Client: The target is a DUF304 domain-containing protein from Tsukamurella: MSDLSWPAARIVGRTAIRGYLELGDSHLRFRPAGLAAKMQGAPFAVQLRHLAGAGVVETTGLLRRGKHRLCVTLGDASEQVFDVSRPDEVAAAIRERIPGGAA

The starting binder is a nanobody: QVQLQESGGGLVQPGGSLRLSCAASGSTSSINLIGWYRQVPGKERELVATITRGGITNFADSARGRFTISRGNAKNTVYLQMNNLKPEDTAVYYCWSFTWSKYMSSTWGQGTQVTVSS

This is the structural model for those sequences.
């Protein structure tokens, strides 16, 4: 399958770190844009077989506005949250590539 | 919603074994992750083991090598096999599940006591 890439912000605490979310055949990766973002320790990579699921959550965004964001849940129950356009479509693409399926 | 019912706790000597069961009912097809946490009085609940829908397992360091997690044939029951038990394993064990239906949510069982003592 072709690799997919979306502009995204990885949400770490109250910080949004801009970059690209990349979906390959075996991994989901976040690649921060710019040197300063990379130095903040924002890169993320996980094998798809270690994901439990992906979906859309509502979170408080900047200025306390509600936002629909992509949430990825790992097999250790931890979560990664991303601000992307059309998070429902991104979540569906990720779920489709998880071995053994995801809800 | 999902309901979880634990069983199999009890008193056991150090070095012994117990098998905990968690029966899930309700909207079980939406369970993404299921597993076990434990809690010692005065401390926060800690992850023990999880299993994904695809069968990938994860264990806390304290459980690795001694505990295994599996699903039953009907897939609505999850087992925690605990071997070589130590007094430090004494805790209330909670079945826990993570579901993705309309919203992300988690569900806890009521807990089952495990006591490891001479």
């Amino acid at each position: 399958m072709s690799d997919l890439s979306w502009p995204a912000a990885r949400i770490v605490g109250r910080t949004a770190i801009r970059g690209y979310l990349e979906l390959g055949d075996s991994h989901l990766r976040f690649r921060p844009a710019g040197l300063a973002a990379k130095m903040q320790g924002a890169p993320f990579a996980v094998q798809l077989r270690h994901l439990a699921g992906a979906g859309v959550v509502e979170t408080t965004g900047l200025l306390r506005r509600g936002k629909h964001r992509l949430c990825v849940t790992l097999g250790d129950a931890s979560e990664q949250v991303f601000d992307v356009s059309r998070p429902d479509e991104v979540a569906a693409a990720i779920r489709e590539r998880i071995p053994g399926g995801a809800a | 919603q999902v309901q979880l019912q634990e069983s199999g706790g009890g008193l056991v000597q150090p070095g012994g074994s117990l098998r905990l069961s968690c029966a899930a009912s309700g909207s079980t097809s939406s369970i993404n992750l299921i597993g076990w946490y434990r809690q010692v009085p005065g401390k926060e609940r800690e992850l023990v083991a999880t299993i994904t829908r695809g069968g990938i397992t994860n264990f806390a360091d304290s459980a690795r090598g001694r505990f295994t997690i599996s699903r039953g044939n009907a897939k609505n029951t999850v087992y925690l096999q605990m071997n070589n038990l130590k007094p430090e394993d004494t805790a209330v064990y909670y079945c826990w599940s993570f579901t993705w239906s309309k919203y992300m949510s988690s569900t806890w069982g009521q807990g089952t006591q495990v006591t490891v003592s001479s």

Where does it sit?

Consultant: On a patch of target strands and loops, bordered by helices. All structures and outcomes here come from comparing computed models, and none is measured. Numbering is sequential along each chain and follows no antibody scheme.

Client: In the binder's CDR3 loop, Trp100 touches target Ala54, Gly55, Val56 and Cys71, and Met104 touches target Val57, Cys71 and Glu79. What would you anticipate from mutating tryptophan 100 to histidine and methionine 104 to asparagine?

Consultant: Essentially no change in predicted binding, so the starting design stays. His100 hydrogen-bonds to target Thr73 and the backbone of Ala54 and Gly55, while Asn104 only grazes its partners. New polar bonds may offset lost packing.

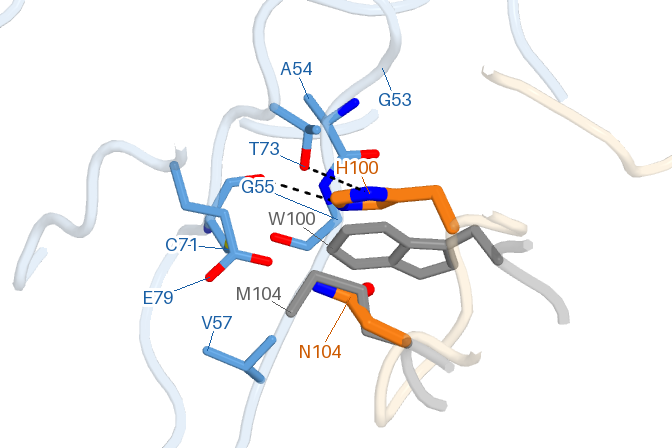
Tryptophan 100 to histidine and methionine 104 to asparagine, with old side chains gray, new ones orange, and target residues including Thr73 and Glu79 blue. Throughout, dashed lines are the polar contacts of just the one model drawn; some don't hold up in repeat predictions, and the text doesn't count them.

Client: Binder Asn32 brushes target Ala52, Gly53, Ala102 and Ala103, while binder Ser106 has no regular partner. Would you keep or drop asparagine 32 to aspartate with serine 106 to lysine?

Consultant: Keep both; predicted binding improves. Lys106 forms a salt bridge with target Glu79, Asp32 grazes target Ala52, and binder Trp100 gains a hydrogen bond to target Thr73. The charge pair plausibly helps, though neither mutation is tested alone.

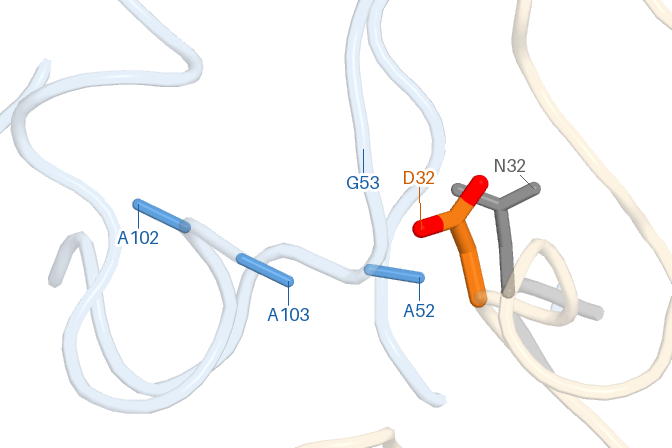
Asparagine 32 to aspartate, beside target Ala52, Gly53, Ala102 and Ala103.

Client: Binder Leu33 rests against target Ala52, Gly75 and Ala77, and binder Phe98 against target Thr73. What's the verdict on leucine 33 to glycine with phenylalanine 98 to glutamate?

Consultant: Strongly unfavourable, with far weaker predicted binding. The binder cannot be placed reliably, so its contacts are unknown. Removing hydrophobic packing while adding a charge may be too costly.

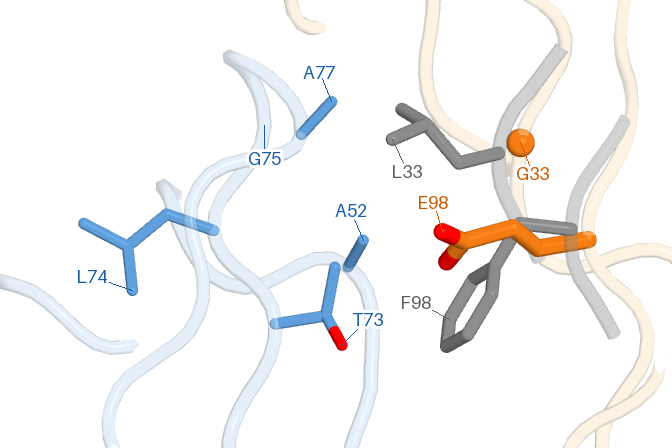
Leucine 33 to glycine and phenylalanine 98 to glutamate, overlaid on the earlier pose near target Ala52, Thr73 and Ala77.

Client: Binder Met104 now lies against target Glu79. Does methionine 104 to threonine bind more tightly or more loosely than the best design so far?

Consultant: More loosely, by prediction. Thr104 touches target Val57 instead. Its shorter reach may matter; the earlier asparagine is also short, but its accompanying histidine could compensate.

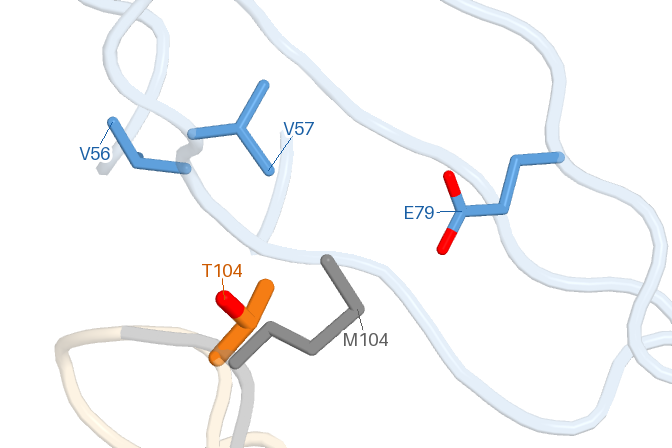
Methionine 104 to threonine, beside target Val56, Val57 and Glu79.

Client: Binder Phe98 still contacts target Thr73. Does phenylalanine 98 to valine enhance affinity?

Consultant: Yes, predicted affinity is enhanced, and the mutation carries forward. Val98 only skims Thr73, but binder Asp32 settles against target Ala52 and Gly53, and binder Trp100 trades target Gly53, Ala54 and Gly55 for Arg95. A smaller hydrophobic side chain may let the neighbouring loops seat better.

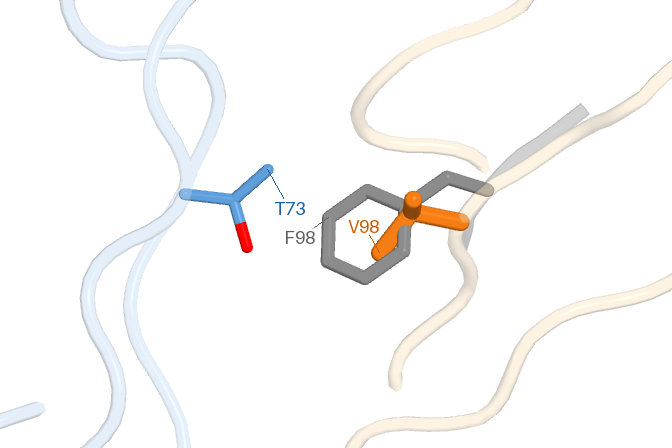
Phenylalanine 98 to valine, beside target Thr73.

Client: Binder Ser29 and Ser30, in CDR1, make no lasting target contact. After serine 29 to proline and serine 30 to threonine, does it bind more or less avidly?

Consultant: Less avidly, the models suggest. Pro29 has no steady partner, and Thr30 grazes target Ala103. Binder Asp32 loses its new packing, and binder Trp100 returns to target Gly53, Ala54 and Gly55. A stiffer CDR1 might undo the previous rearrangement.

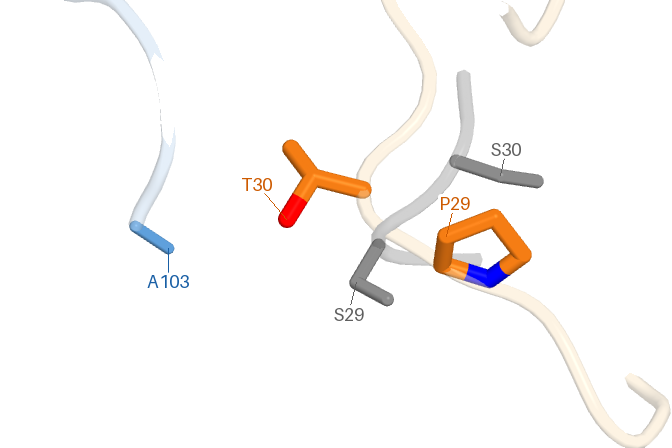
Serine 29 to proline and serine 30 to threonine, with target Ala103.

Client: Binder Arg53, in CDR2, touches target Gly101, and binder Lys106 pairs with target Glu79. What would you anticipate from arginine 53 to isoleucine with lysine 106 to threonine?

Consultant: A large decline in predicted binding. Ile53 keeps the Gly101 contact, but Thr106 loses the salt bridge, and binder Asp32 loses its packing against target Ala52. The missing charge pair is a likely contributor, though the mutations cannot be separated.

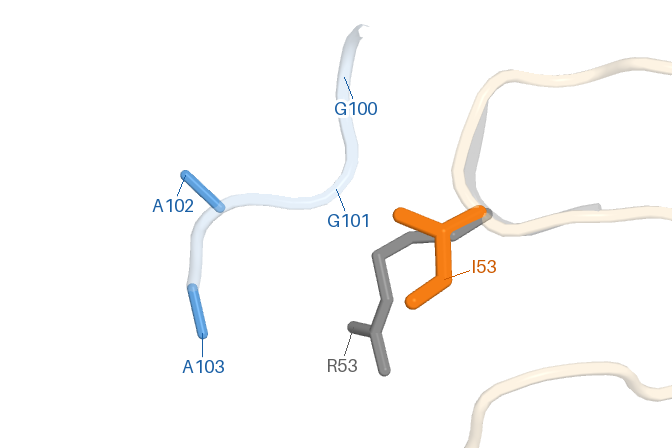
Arginine 53 to isoleucine, beside target Gly100 through Ala103.

Client: Binder Asn58 contacts target Gly75 and Asp76, hydrogen-bonding to the glycine's backbone, while binder Arg53 meets target Gly101. Would you keep arginine 53 to serine with asparagine 58 to aspartate?

Consultant: Drop them; predicted binding suffers. Ser53 only brushes target Gly101 and Ala102. Asp58 loses Gly75 but stays against Asp76. Aspartate lacks asparagine's hydrogen-bond donor and brings two negative charges together, which may explain part of the loss.

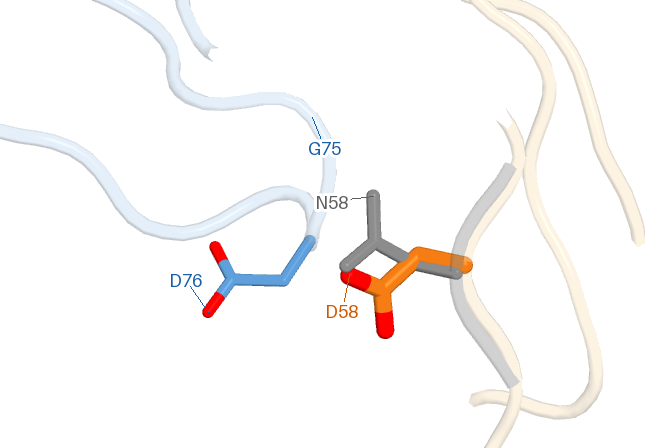
Asparagine 58 to aspartate, beside target Gly75 and Asp76.

Client: Binder Tyr103 lies against target Val56 and His68, hydrogen-bonding to the histidine. What's the verdict on tyrosine 103 to leucine, together with arginine 53 to glutamate at the contact with target Gly101?

Consultant: Unfavourable, with weaker computed binding. Leu103 retains only target Val56, Glu53 grazes target Ala102, and binder Asp32 slips off target Ala52. Leucine has no hydroxyl to offer His68, which may contribute alongside the charge reversal.

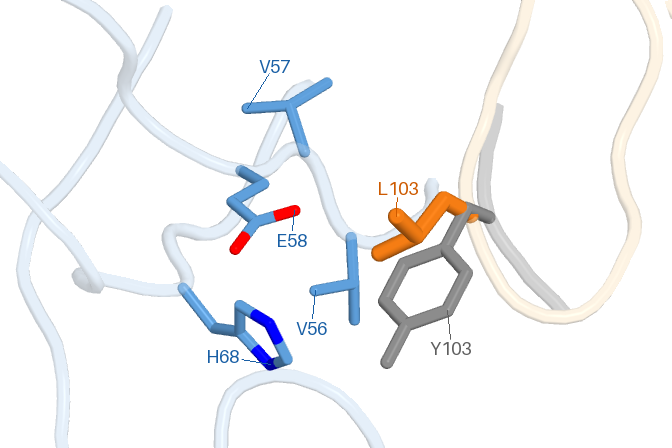
Tyrosine 103 to leucine, beside target Val56, Val57, Glu58 and His68.

Client: At that same contact with target Gly101, does arginine 53 to proline alone make binding tighter or looser?

Consultant: Looser, according to the prediction. Pro53 keeps Gly101 and adds target Ala52, so the contacts don't explain it. Proline might constrain CDR2 awkwardly.

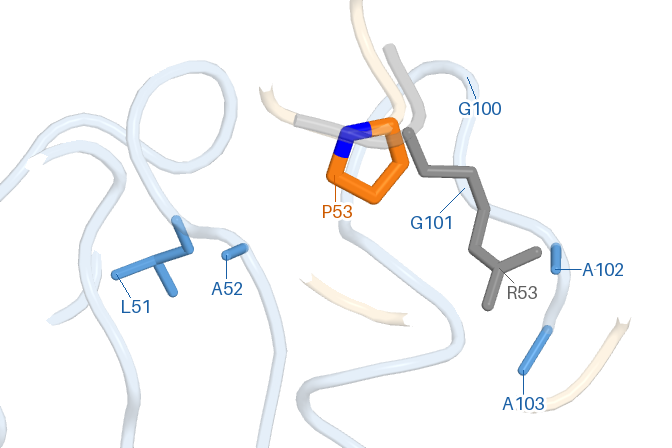
Arginine 53 to proline, with target residues including Ala52 and Gly101.

Client: Binder Ile56 skims target Arg49 and His50, and binder Thr99 has no consistent partner. Does isoleucine 56 to valine with threonine 99 to valine enhance affinity over the best design so far?

Consultant: Yes, modelled affinity is enhanced, and both carry forward. Binder Val56 skims the same residues and Val99 still lacks a partner, leaving the gain unexplained by contacts.

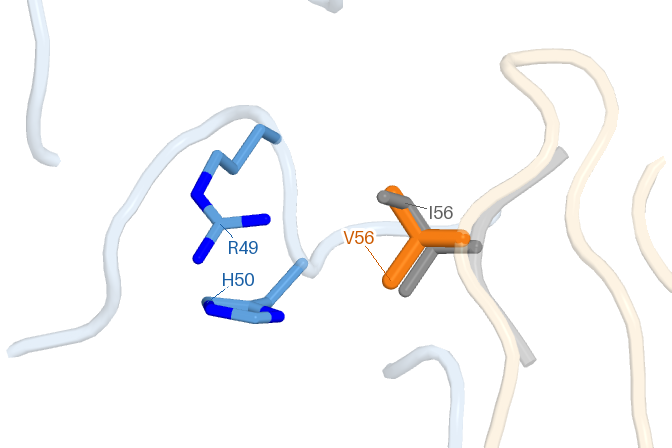
Isoleucine 56 to valine, beside target Arg49 and His50.

Client: Binder Asp32 touches target Ala52 and Gly53 and now forms a salt bridge with target Arg95. After aspartate 32 to tyrosine, is binding more or less avid?

Consultant: Less avid, it seems from the models. Tyr32 rests against target Gly53 and Ala103, without the salt bridge. A bulky neutral ring probably suits the nearby arginine less than a small acid does.

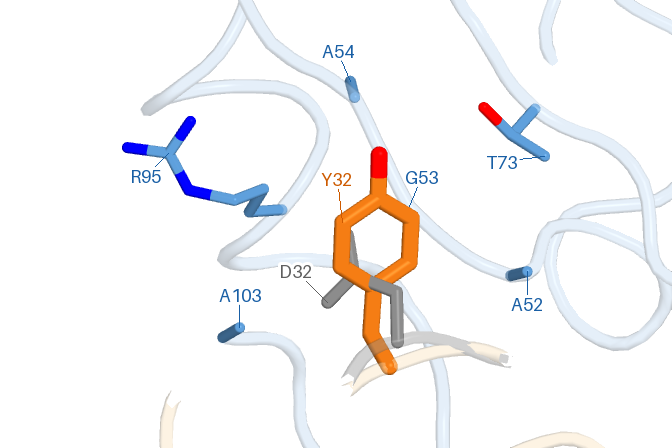
Aspartate 32 to tyrosine, with target residues including Gly53, Arg95 and Ala103.

Client: Binder Thr50 hydrogen-bonds to the backbone of target Gly75, and binder Gly54 brushes target Pro99 and Gly100. What would you anticipate from threonine 50 to asparagine with glycine 54 to tryptophan?

Consultant: A steep decline in expected binding. No dependable arrangement of the complex emerges. Tryptophan may crowd the target loop, or asparagine may disrupt the backbone bond.

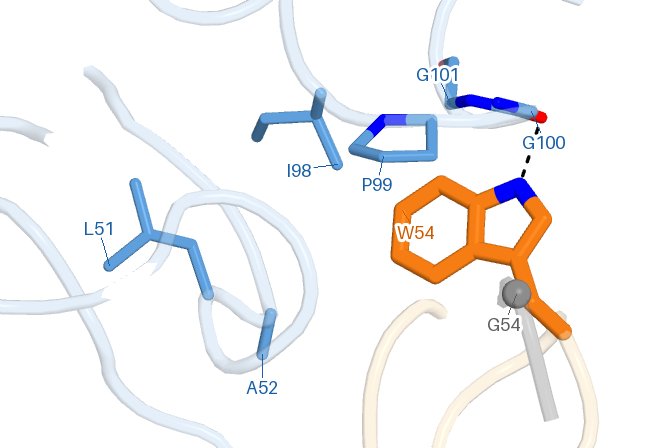
Glycine 54 to tryptophan, with target residues including Pro99 and Gly100.

Client: Binder Val56 grazes target Arg49 and His50, while binder Tyr103 holds target Val56 and His68. Would you keep valine 56 to isoleucine with tyrosine 103 to glycine?

Consultant: Drop them; computed binding suffers. Ile56 makes the same faint contacts, while Gly103 loses His68 and scarcely reaches target Val56. Binder Asp32 also loses its packing and salt bridge. Removing the ring probably matters, though restoring isoleucine may too.

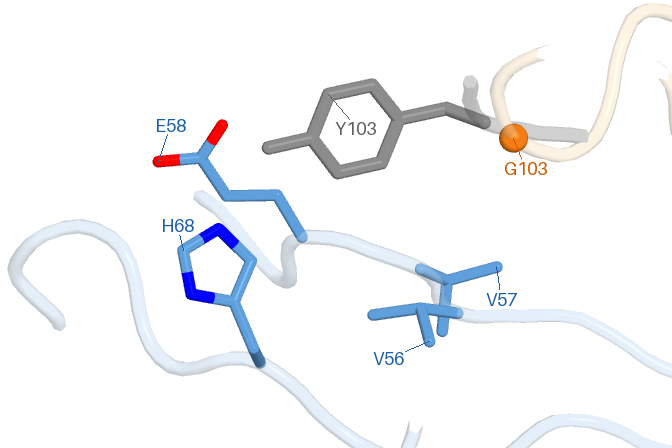
Tyrosine 103 to glycine, beside target Val56, Val57, Glu58 and His68.

Client: Binder Leu33 sits among target Ala52, Gly75 and Ala77. What's the verdict on leucine 33 to glutamine?

Consultant: Very unfavourable, with much weaker predicted binding. Gln33 keeps Ala52 and hydrogen-bonds to the backbone of target Leu74, but loses Gly75 and Ala77. Binder Arg53 also loses a hydrogen bond to the backbone of target Gly101. This patch of small residues apparently needs hydrophobic bulk, which also fits the design with glycine here.

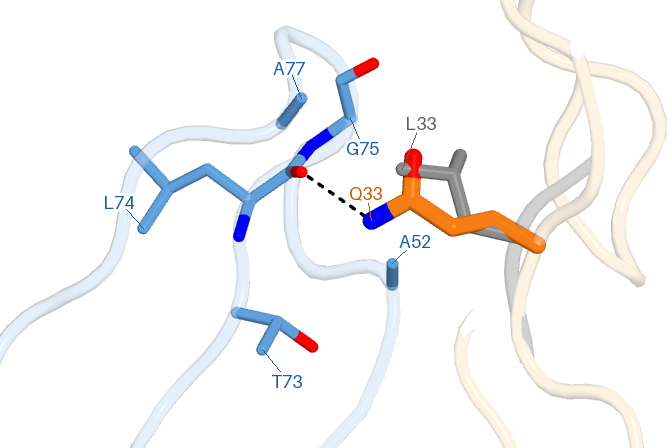
Leucine 33 to glutamine, with target residues including Ala52, Leu74, Gly75 and Ala77.

Client: Binder Ser101 has no stable target contact. Does serine 101 to glycine bind more tightly or more loosely than the best design so far?

Consultant: More tightly, by prediction, so it carries forward. The glycine has no steady partner either, so contacts offer no explanation. Its flexible backbone may ease the bend of CDR3.

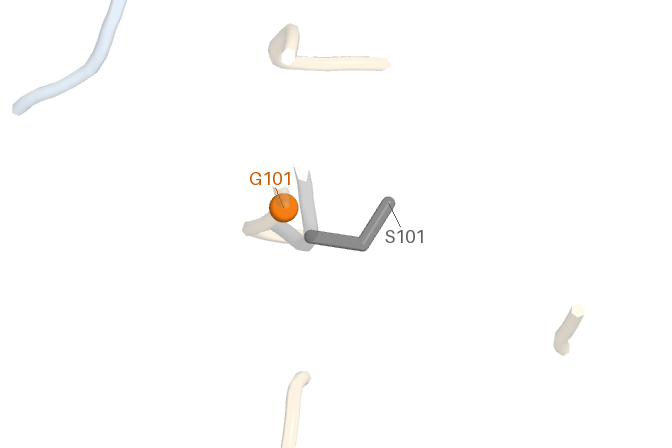
Serine 101 to glycine, with no target residue close enough to draw.

Client: Binder Trp100 leans on target Arg95. Does tryptophan 100 to glutamine enhance affinity?

Consultant: No, predicted affinity is comparable, and tryptophan stays. Gln100 only grazes target Ala54 and Arg95, and binder Asp32 loses its salt bridge. However, binder Arg53 no longer sits near the like-charged Arg95, and that relief may balance the losses.

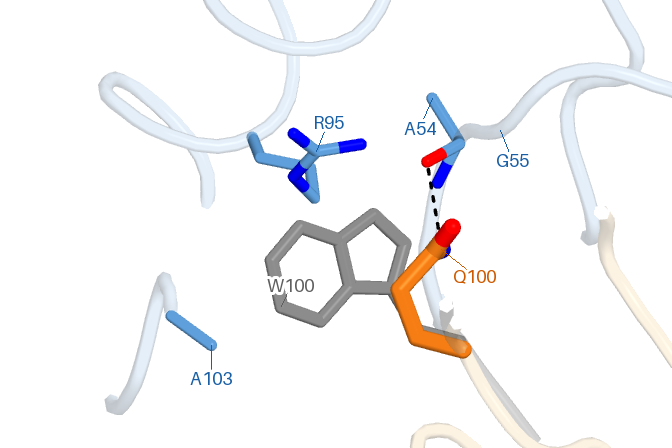
Tryptophan 100 to glutamine, beside target Ala54, Gly55, Arg95 and Ala103.

Client: Binder Thr50 still bonds to the backbone of target Gly75, and binder Gly54 skims target Pro99 and Gly100. After threonine 50 to isoleucine and glycine 54 to leucine, is binding more or less avid?

Consultant: Far less avid in the models, which give no trustworthy placement. Isoleucine lacks threonine's hydroxyl, and leucine may not fit where glycine does. Both designs that alter these positions change them together, so either could be responsible.

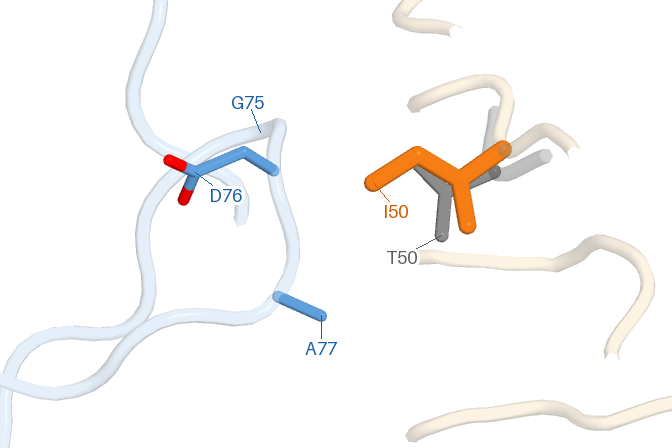
Threonine 50 to isoleucine, beside target Gly75, Asp76 and Ala77.

Client: Which design is best overall?

Consultant: The one combining asparagine 32 to aspartate, isoleucine 56 to valine, phenylalanine 98 to valine, threonine 99 to valine, serine 101 to glycine and serine 106 to lysine. Its interface is confidently modelled, and it is predicted to bind far better than the start. Its sequence is: QVQLQESGGGLVQPGGSLRLSCAASGSTSSIDLIGWYRQVPGKERELVATITRGGVTNFADSARGRFTISRGNAKNTVYLQMNNLKPEDTAVYYCWSVVWGKYMSKTWGQGTQVTVSS

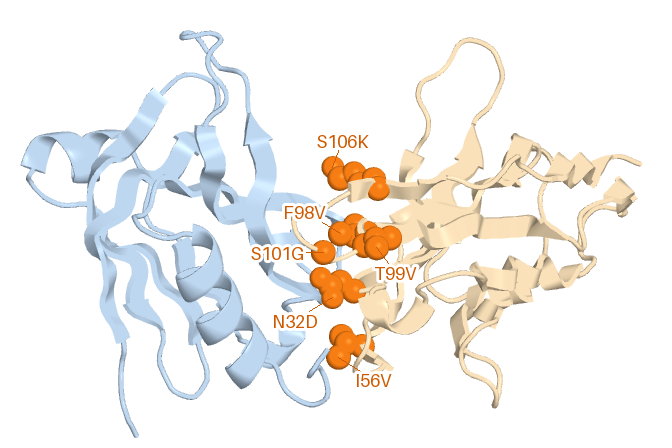
The final complex, with the target pale blue, the binder pale orange, and side chains that differ from the start as orange spheres.

Client: What does this target want from a binder?

Consultant: The predictions favour hydrophobic bulk against target Ala52, Gly75 and Ala77, supplied by binder Leu33, with binder Leu47 and Trp96 also covering Ala77. Binder Thr50 and Asn58 offer neutral hydrogen-bond donors near the backbone of target Gly75.

They also favour complementary charges, with binder Asp32 facing target Arg95 and binder Lys106 facing target Glu79. Along the strands, binder Tyr103 offers a ring and hydroxyl to target Val56 and His68, and binder Met104 gives long, flexible packing over target Gly55, Val57 and Cys71.

Elsewhere in the binder, they prefer valine at 98, glycine at 101, arginine at 53, and valines at 56 and 99 as a pair, while position 100 tolerates a polar replacement. They argue most strongly against glutamine at 33 and against replacing Thr50 and Gly54 together with larger residues. Mutation pairs that remove Leu33 or Lys106 are likewise predicted to weaken binding greatly.